A tryptophan on a β-strand marks one side of the site studied here, on a C1q domain-containing protein from the pearl oyster Pinctada imbricata. Beside it runs a sheet of serines, threonines and leucines.

The target sequence: MFTCPSSGTYVFTWSTMSASDSDYCVGNIYHNGNRLLQTFSHERNGGYDETASNTILLKLIVGDHVWIQTDSGTFCFGYPYTGFSGWKI

The starting design, a 92-residue minibinder: SEDDLLTEPVRVEIEFDDGTIASSPDATEVLREYLKKVLGLDDEEVEAVISALNLQARRALRVAPYAKQTMLLMLDGKPYYIRLRFYKIEEN

Predicted structure:
């Protein structure tokens, strides 16, 4: 979980990858308990597990929380296939 | 530092929030102009967004020939969505 140490504009980027072709992975980015965007990865295209990623530009104030949470019952690969990065502009 | 969307060996297709479409080879410049002129981002915000998109495209294209991203910009409480598709191009 990211806790904003300094007010300003931030970019967050994140990705998920499904761990199985018969299952799917749903990841969600939250800001202070509000879900802003989802990734959905499933489907083997050309025989590979499909990855999905999102990028969010968002203004934060000190103490704001941003985090990724996968949906219960979905199957997601861990690092390095699932990633979350963010930085202040 | 790499500030542009991947160009070679990558092809990019972009659908903007207003339904406008851009594709390689001009996609990066169209994206920059849209972010600046339509959405009002400053230069630092534009380059930060480009860097984030490139990071994820590079990660995805290491394991797949195709990557998709959705970008959400929250500006003055209003969401703007941009959808991007990246294709690895392979030649002899």
């Amino acid at each position: 979980m990211f806790t904003c140490p300094s007010s300003g504009t931030y970019v967050f980027t994140w990705s998920t990858m499904s761990a199985s072709d018969s299952d799917y992975c749903v990841g969600n980015i939250y800001h202070n308990g509000n879900r802003l965007l989802q990734t959905f990865s499933h489907e083997r295209n050309g025989g590979y597990d499909e990855t999905a990623s999102n990028t969010i530009l968002l203004k934060l104030i000190v103490g704001d929380h941003v985090w990724i949470q996968t949906d219960s019952g979905t199957f997601c690969f861990g690092y390095p296939y699932t990633g979350f990065s963010g930085w202040k502009i | 530092s790499e500030d542009d969307l991947l160009t070679e060996p990558v092809r990019v297709e972009i659908e903007f929030d207003d339904g406008t479409i851009a594709s390689s080879p001009d996609a990066t410049e169209v994206l920059r102009e849209y972010l600046k002129k339509v959405l009002g981002l400053d230069d630092e915000e534009v380059e930060a967004v480009i860097s984030a998109l490139n990071l994820q495209a590079r990660r995805a294209l290491r394991v797949a020939p195709y990557a998709k991203q959705t970008m959400l910009l929250m500006l003055d409480g209003k969401p703007y969505y941009i959808r991007l598709r990246f294709y690895k191009i392979e030649e002899n």

All structures and outcomes below are computed by a model, and none has been confirmed by experiment. At the start, the binder's third strand pairs with the target's strand from Ser53 to Leu57, while its second helix lies across the target's Thr13, Trp87 and Ile89. Each round makes replacements in the incumbent, the best design so far.

What follows from changing alanine 48 to glutamine in the binder's second helix?

Prediction: affinity falls. Like the alanine, the glutamine packs against the target's Ile89, but it finds no hydrogen-bond partner. Meanwhile, hydrogen bonds from binder Gln56 to target Thr13 and from the binder's Lys68 backbone to target Ser53 disappear, perhaps because the longer side chain shifts the fit.

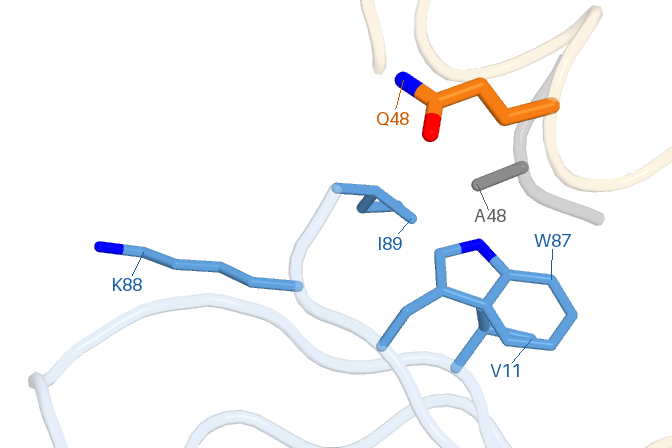
Alanine 48 to glutamine near target Trp87 and Ile89, with the old side chain gray, the new one orange and target residues blue. Throughout, dashed lines are the polar contacts of just the one model drawn; the discussion ignores those that don't recur across predictions.

How does the binder fare with glutamate 45 to glutamine, tyrosine 66 to threonine and tyrosine 81 to arginine?

Prediction: it is expected to be a much weaker binder. Gln45 still touches the target's Ile89, and Thr66 hydrogen-bonds to the backbone of target Asp49. But Arg81 gives up the tyrosine's packing on target Leu37, and binder Thr70 and Leu72 also lose hydrophobic contacts. A new salt bridge elsewhere apparently cannot compensate.

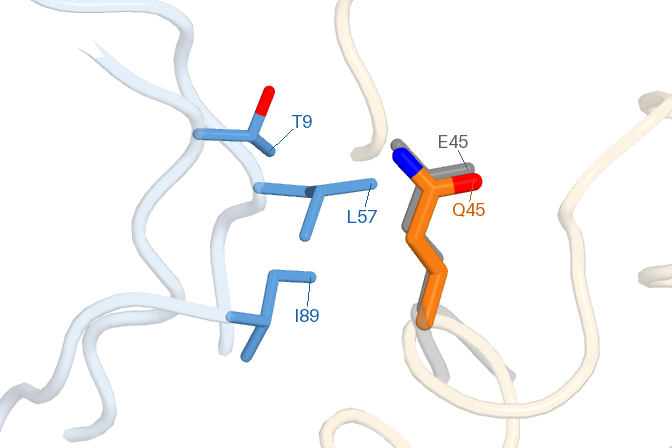
Glutamate 45 to glutamine, with target Leu57 and Ile89.

What about alanine 48 to methionine, glutamine 69 to tryptophan and threonine 70 to leucine?

Prediction: the set is predicted to be strongly deleterious, and the model cannot place the binder with confidence. Binder Gln69 had hydrogen-bonded to target Thr55, and Thr70 had paired with the target's backbone. Extra bulk may crowd this seam, but there are no reliable new contacts to confirm it.

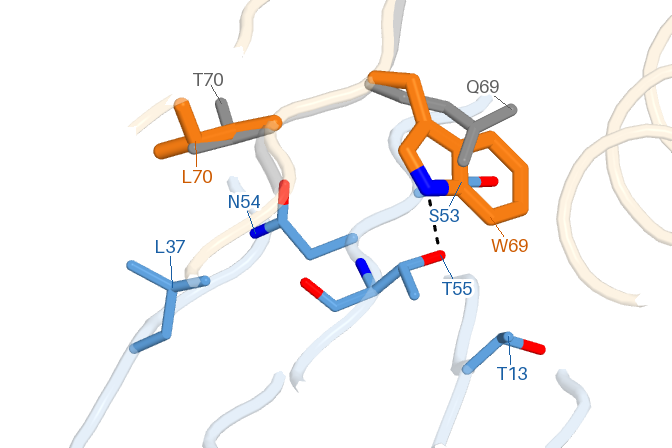
Threonine 70 to leucine and glutamine 69 to tryptophan, with target Leu37, Ser53 and Thr55.

Next, what comes of glutamate 45 to glutamine, valine 63 to arginine and methionine 71 to leucine?

Prediction: affinity rises, and this becomes the incumbent. The binder's Val63, in the second helix, only grazed the target. Arginine is long enough to lie against target Met17 and form a salt bridge with Glu50. Nearby, binder Ala64 settles on target Tyr48, and binder Tyr66 engages target Asp49. Gln45 and Leu71 keep their predecessors' contacts. The salt bridge is a plausible cause, though no replacement is tested alone.

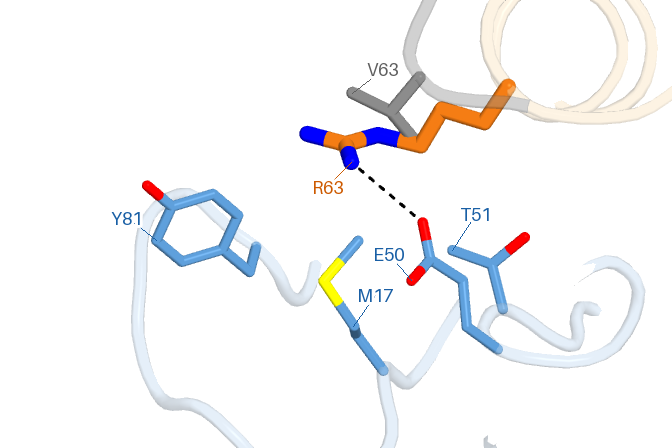
Valine 63 to arginine, with target Met17 and Glu50.

What does leucine 71 to proline do in the binder's third strand?

Prediction: affinity is far lower. Proline still packs on the target's Thr55, but binder Ala64 and Tyr66 lose their contacts with target Tyr48 and Asp49. Proline has no amide hydrogen and restricts the backbone, so it probably distorts the strand.

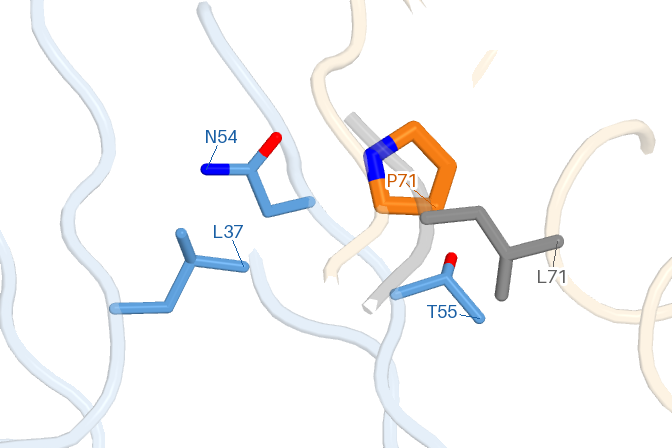
Leucine 71 to proline, with target Asn54 and Thr55.

Farther along that strand, what is the effect of methionine 74 to tyrosine?

Prediction: a much weaker binder is expected. Tyrosine keeps the packing on target Leu58 but loses the backbone hydrogen bond to Leu57. Binder Ala64 and Tyr66 again lose their hold on the target's loop, although the helix gains contacts. The rigid ring may tilt the whole binder.

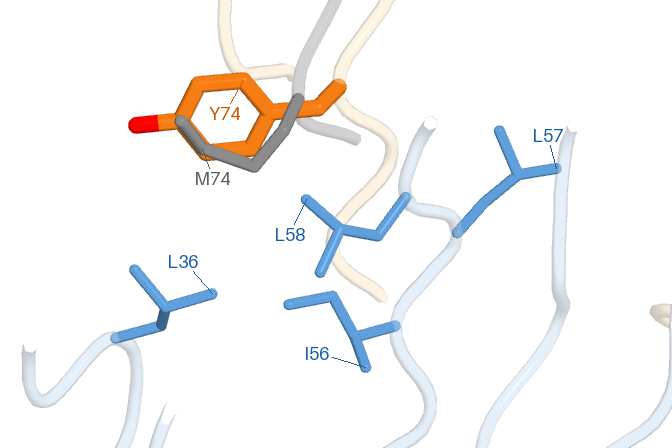
Methionine 74 to tyrosine, with target Leu57 and Leu58.

What does alanine 48 to glutamine do in the present incumbent?

Prediction: it is predicted to be beneficial, and it is carried forward. Gln48 now hydrogen-bonds to the target's Trp87 while packing on Ile89. Binder Gln45 gains a hydrogen bond to the Ile89 backbone, and binder Leu41 and Leu53 add packing. The same replacement was unfavorable in the first round, so its value seems to depend on the replacements adopted since.

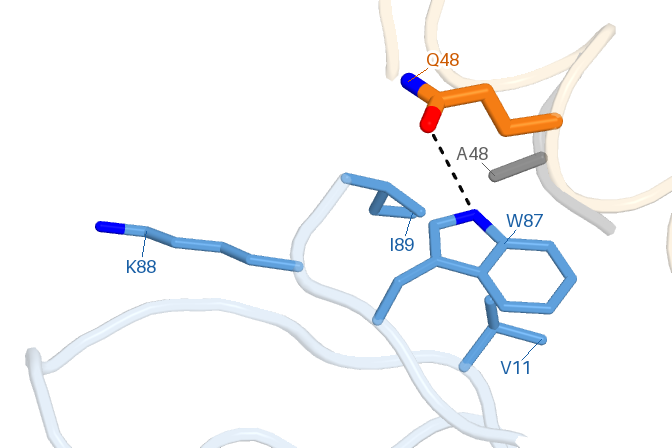
Alanine 48 to glutamine, with target Trp87 and Ile89.

How do leucine 53 to phenylalanine, arginine 59 to glutamine and leucine 73 to serine combine?

Prediction: affinity falls sharply. Phe53 and Ser73 still touch the target's Thr55 and Leu57, respectively, but Gln59 loses the arginine's hydrogen bond to target Ser15. Glutamine may be too short, and serine offers little hydrophobic surface to a leucine.

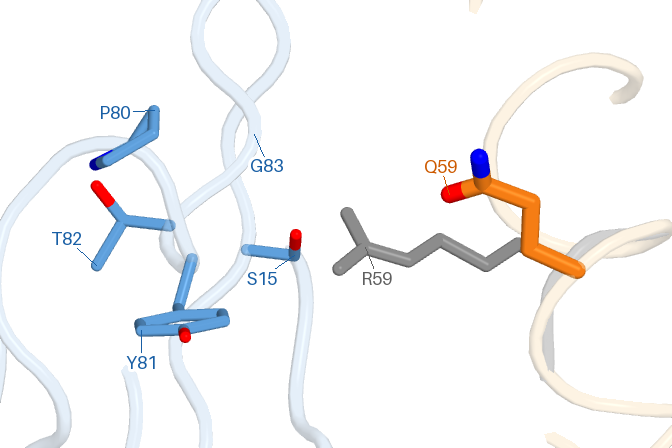
Arginine 59 to glutamine, with target Ser15 and Tyr81.

And leucine 55 to histidine, arginine 63 to aspartate and leucine 72 to threonine?

Prediction: affinity is much lower. Asp63 loses the salt bridge and shares the negative charge of the target's Glu50. Thr72 preserves the strand pairing but no longer reaches target Leu36. His55 makes no lasting contact, where leucine had only brushed target Thr13. Both charge reversal and reduced packing could contribute.

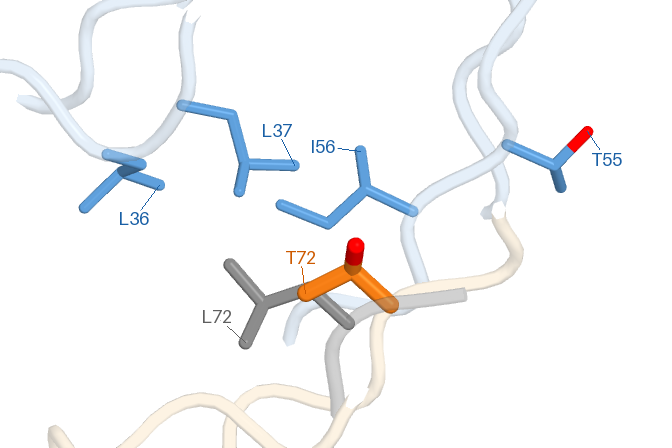
Leucine 72 to threonine, with target Leu36, Leu37 and Ile56.

What happens with leucine 39 to aspartate, glutamine 48 to asparagine and alanine 64 to isoleucine?

Prediction: the combination is predicted to be highly deleterious. Asn48 retains the contacts with target Trp87 and Ile89, so the trouble may lie elsewhere. Ile64 loses the alanine's packing on target Tyr48, and Asp39 puts a charge where the binder's first helix had skimmed the target's hydrophobic Leu57.

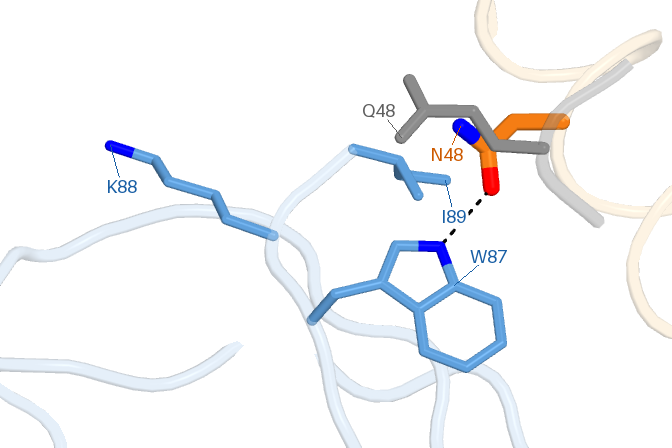
Glutamine 48 to asparagine, with target Trp87 and Ile89.

Where do leucine 35 to glycine, arginine 59 to asparagine and arginine 63 to tyrosine lead?

Prediction: the design is expected to bind far more weakly. None of the new residues keeps a stable contact, so the hydrogen bond to target Ser15 and the salt bridge to target Glu50 both vanish. The binder's Leu35 had scarcely met the target, but glycine may loosen its helix.

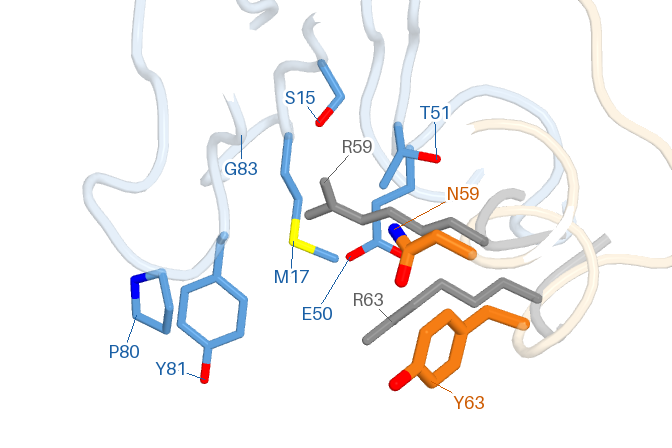
Arginine 63 to tyrosine and arginine 59 to asparagine, with target Ser15 and Glu50.

What is the result of alanine 64 to leucine, tyrosine 66 to glutamine and glutamine 69 to asparagine?

Prediction: affinity drops steeply. Leu64 leaves the target's Tyr48, suggesting, as isoleucine did, that this loop position suits a small residue. Gln66 still packs on Tyr48 but loses the tyrosine's hydrogen bonds to target Asn45 and Asp49. Asn69 switches its hydrogen bonding from target Thr55 to Ser53.

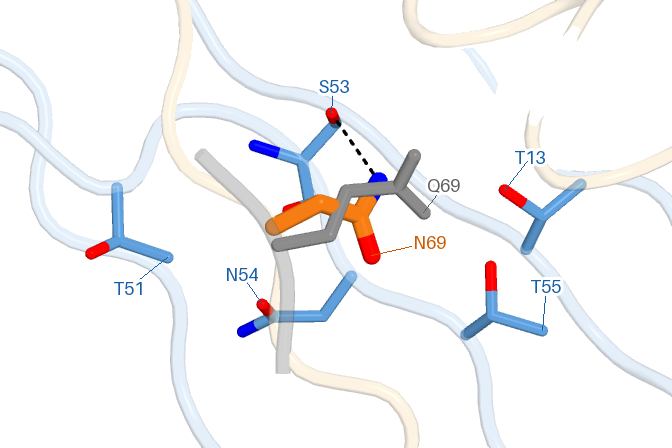
Glutamine 69 to asparagine, with target Ser53, Asn54 and Thr55.

What does leucine 73 to phenylalanine do by itself?

Prediction: it is predicted to be neutral, and the incumbent stays. Either hydrophobic side chain covers the target's Leu57. Binder Tyr81 gains packing on target Leu37, while binder Met74 loses its packing and backbone hydrogen bond. Losing that bond is therefore unlikely to explain the Tyr74 result alone.

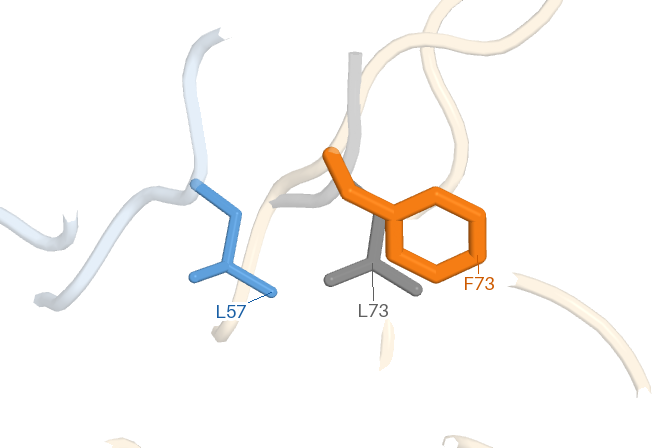
Leucine 73 to phenylalanine, with target Leu57.

How about leucine 41 to glutamate, tyrosine 66 to glutamate and glutamine 69 to threonine?

Prediction: affinity is lower. Glu41 loses the leucine's packing on target Ile89. Glu66 drops all the tyrosine's contacts, possibly repelled by target Asp49. Thr69 hydrogen-bonds to the backbone of target Ser53 instead of to Thr55.

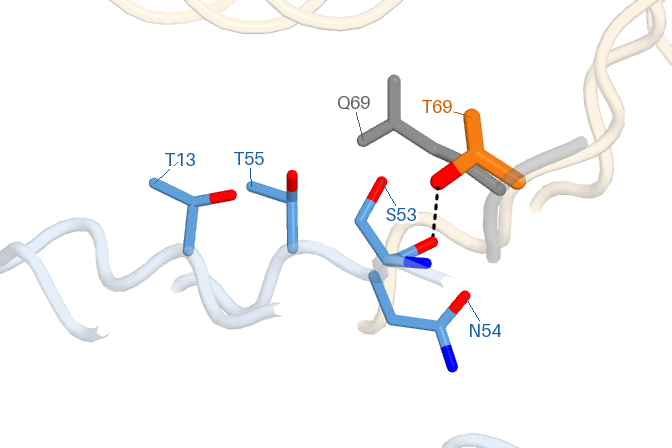
Glutamine 69 to threonine, with target Ser53 and Thr55.

What follows from tyrosine 66 to phenylalanine?

Prediction: the replacement is predicted to be deleterious. The ring still rests on the target's Tyr48, but the hydrogen bonds to Asn45 and Asp49 are gone, as is the one from binder Arg59 to target Ser15. Only a hydroxyl has been removed, which suggests that this group helps anchor the binder.

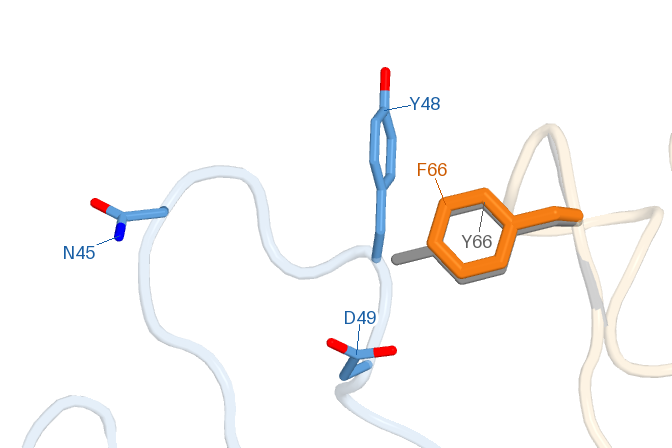
Tyrosine 66 to phenylalanine, with target Asn45, Tyr48 and Asp49.

What comes of leucine 53 to methionine, glutamine 56 to arginine and leucine 73 to phenylalanine?

Prediction: affinity is about unchanged, so the incumbent stays. Met53 and Phe73 keep their packing on target Thr55 and Leu57. Arg56 reaches farther than glutamine, hydrogen-bonding to target Ser85 and the Thr13 backbone. However, binder Arg59 and Met74 lose their contacts, which may offset the gains.

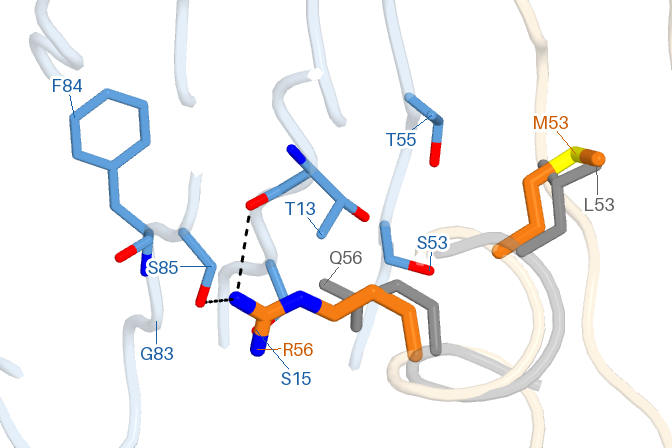
Glutamine 56 to arginine and leucine 53 to methionine, with target Thr13, Thr55 and Ser85.

The best design overall comes from the seventh round and carries glutamate 45 to glutamine, alanine 48 to glutamine, valine 63 to arginine and methionine 71 to leucine. Its modelled interface is confident, and its predicted affinity is far higher than that of the start.

Its sequence: SEDDLLTEPVRVEIEFDDGTIASSPDATEVLREYLKKVLGLDDEQVEQVISALNLQARRALRRAPYAKQTLLLMLDGKPYYIRLRFYKIEEN

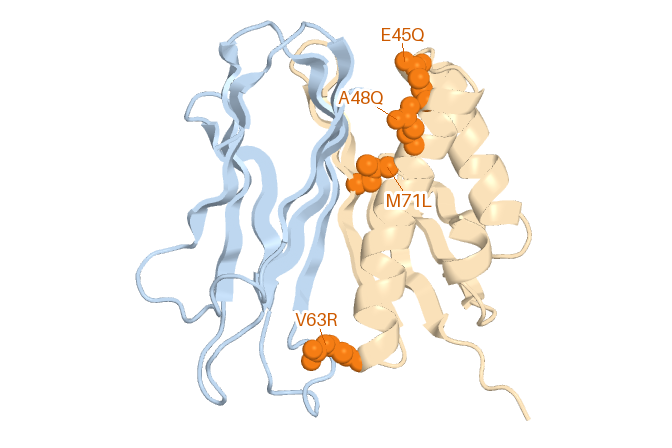
The final complex, with the target pale blue, the binder pale orange and side chains that differ from the start as orange spheres.

For this target, the predictions favor a binder strand, positions 70 to 74, that pairs with the target's Thr55 and Leu57 and covers the surrounding hydrophobic residues. Leucine suits binder position 72, leucine or phenylalanine 73, and methionine 74. At the target's acidic loop, they favor binder Arg63 facing Glu50, a small Ala64 against Tyr48, and Tyr66 with its hydroxyl. Along the binder's helix, they favor Arg59 reaching target Ser15, and glutamines at 45 and 48 meeting target Ile89 and Trp87, with Gln48 helping only in the later background.

The clearest things to avoid in the binder are proline at 71, tyrosine at 74 and phenylalanine at 66. Combined replacements also caution, less certainly, against bulk at 64, 69 and 70, and against acidic side chains facing the target's acidic loop or hydrophobic residues.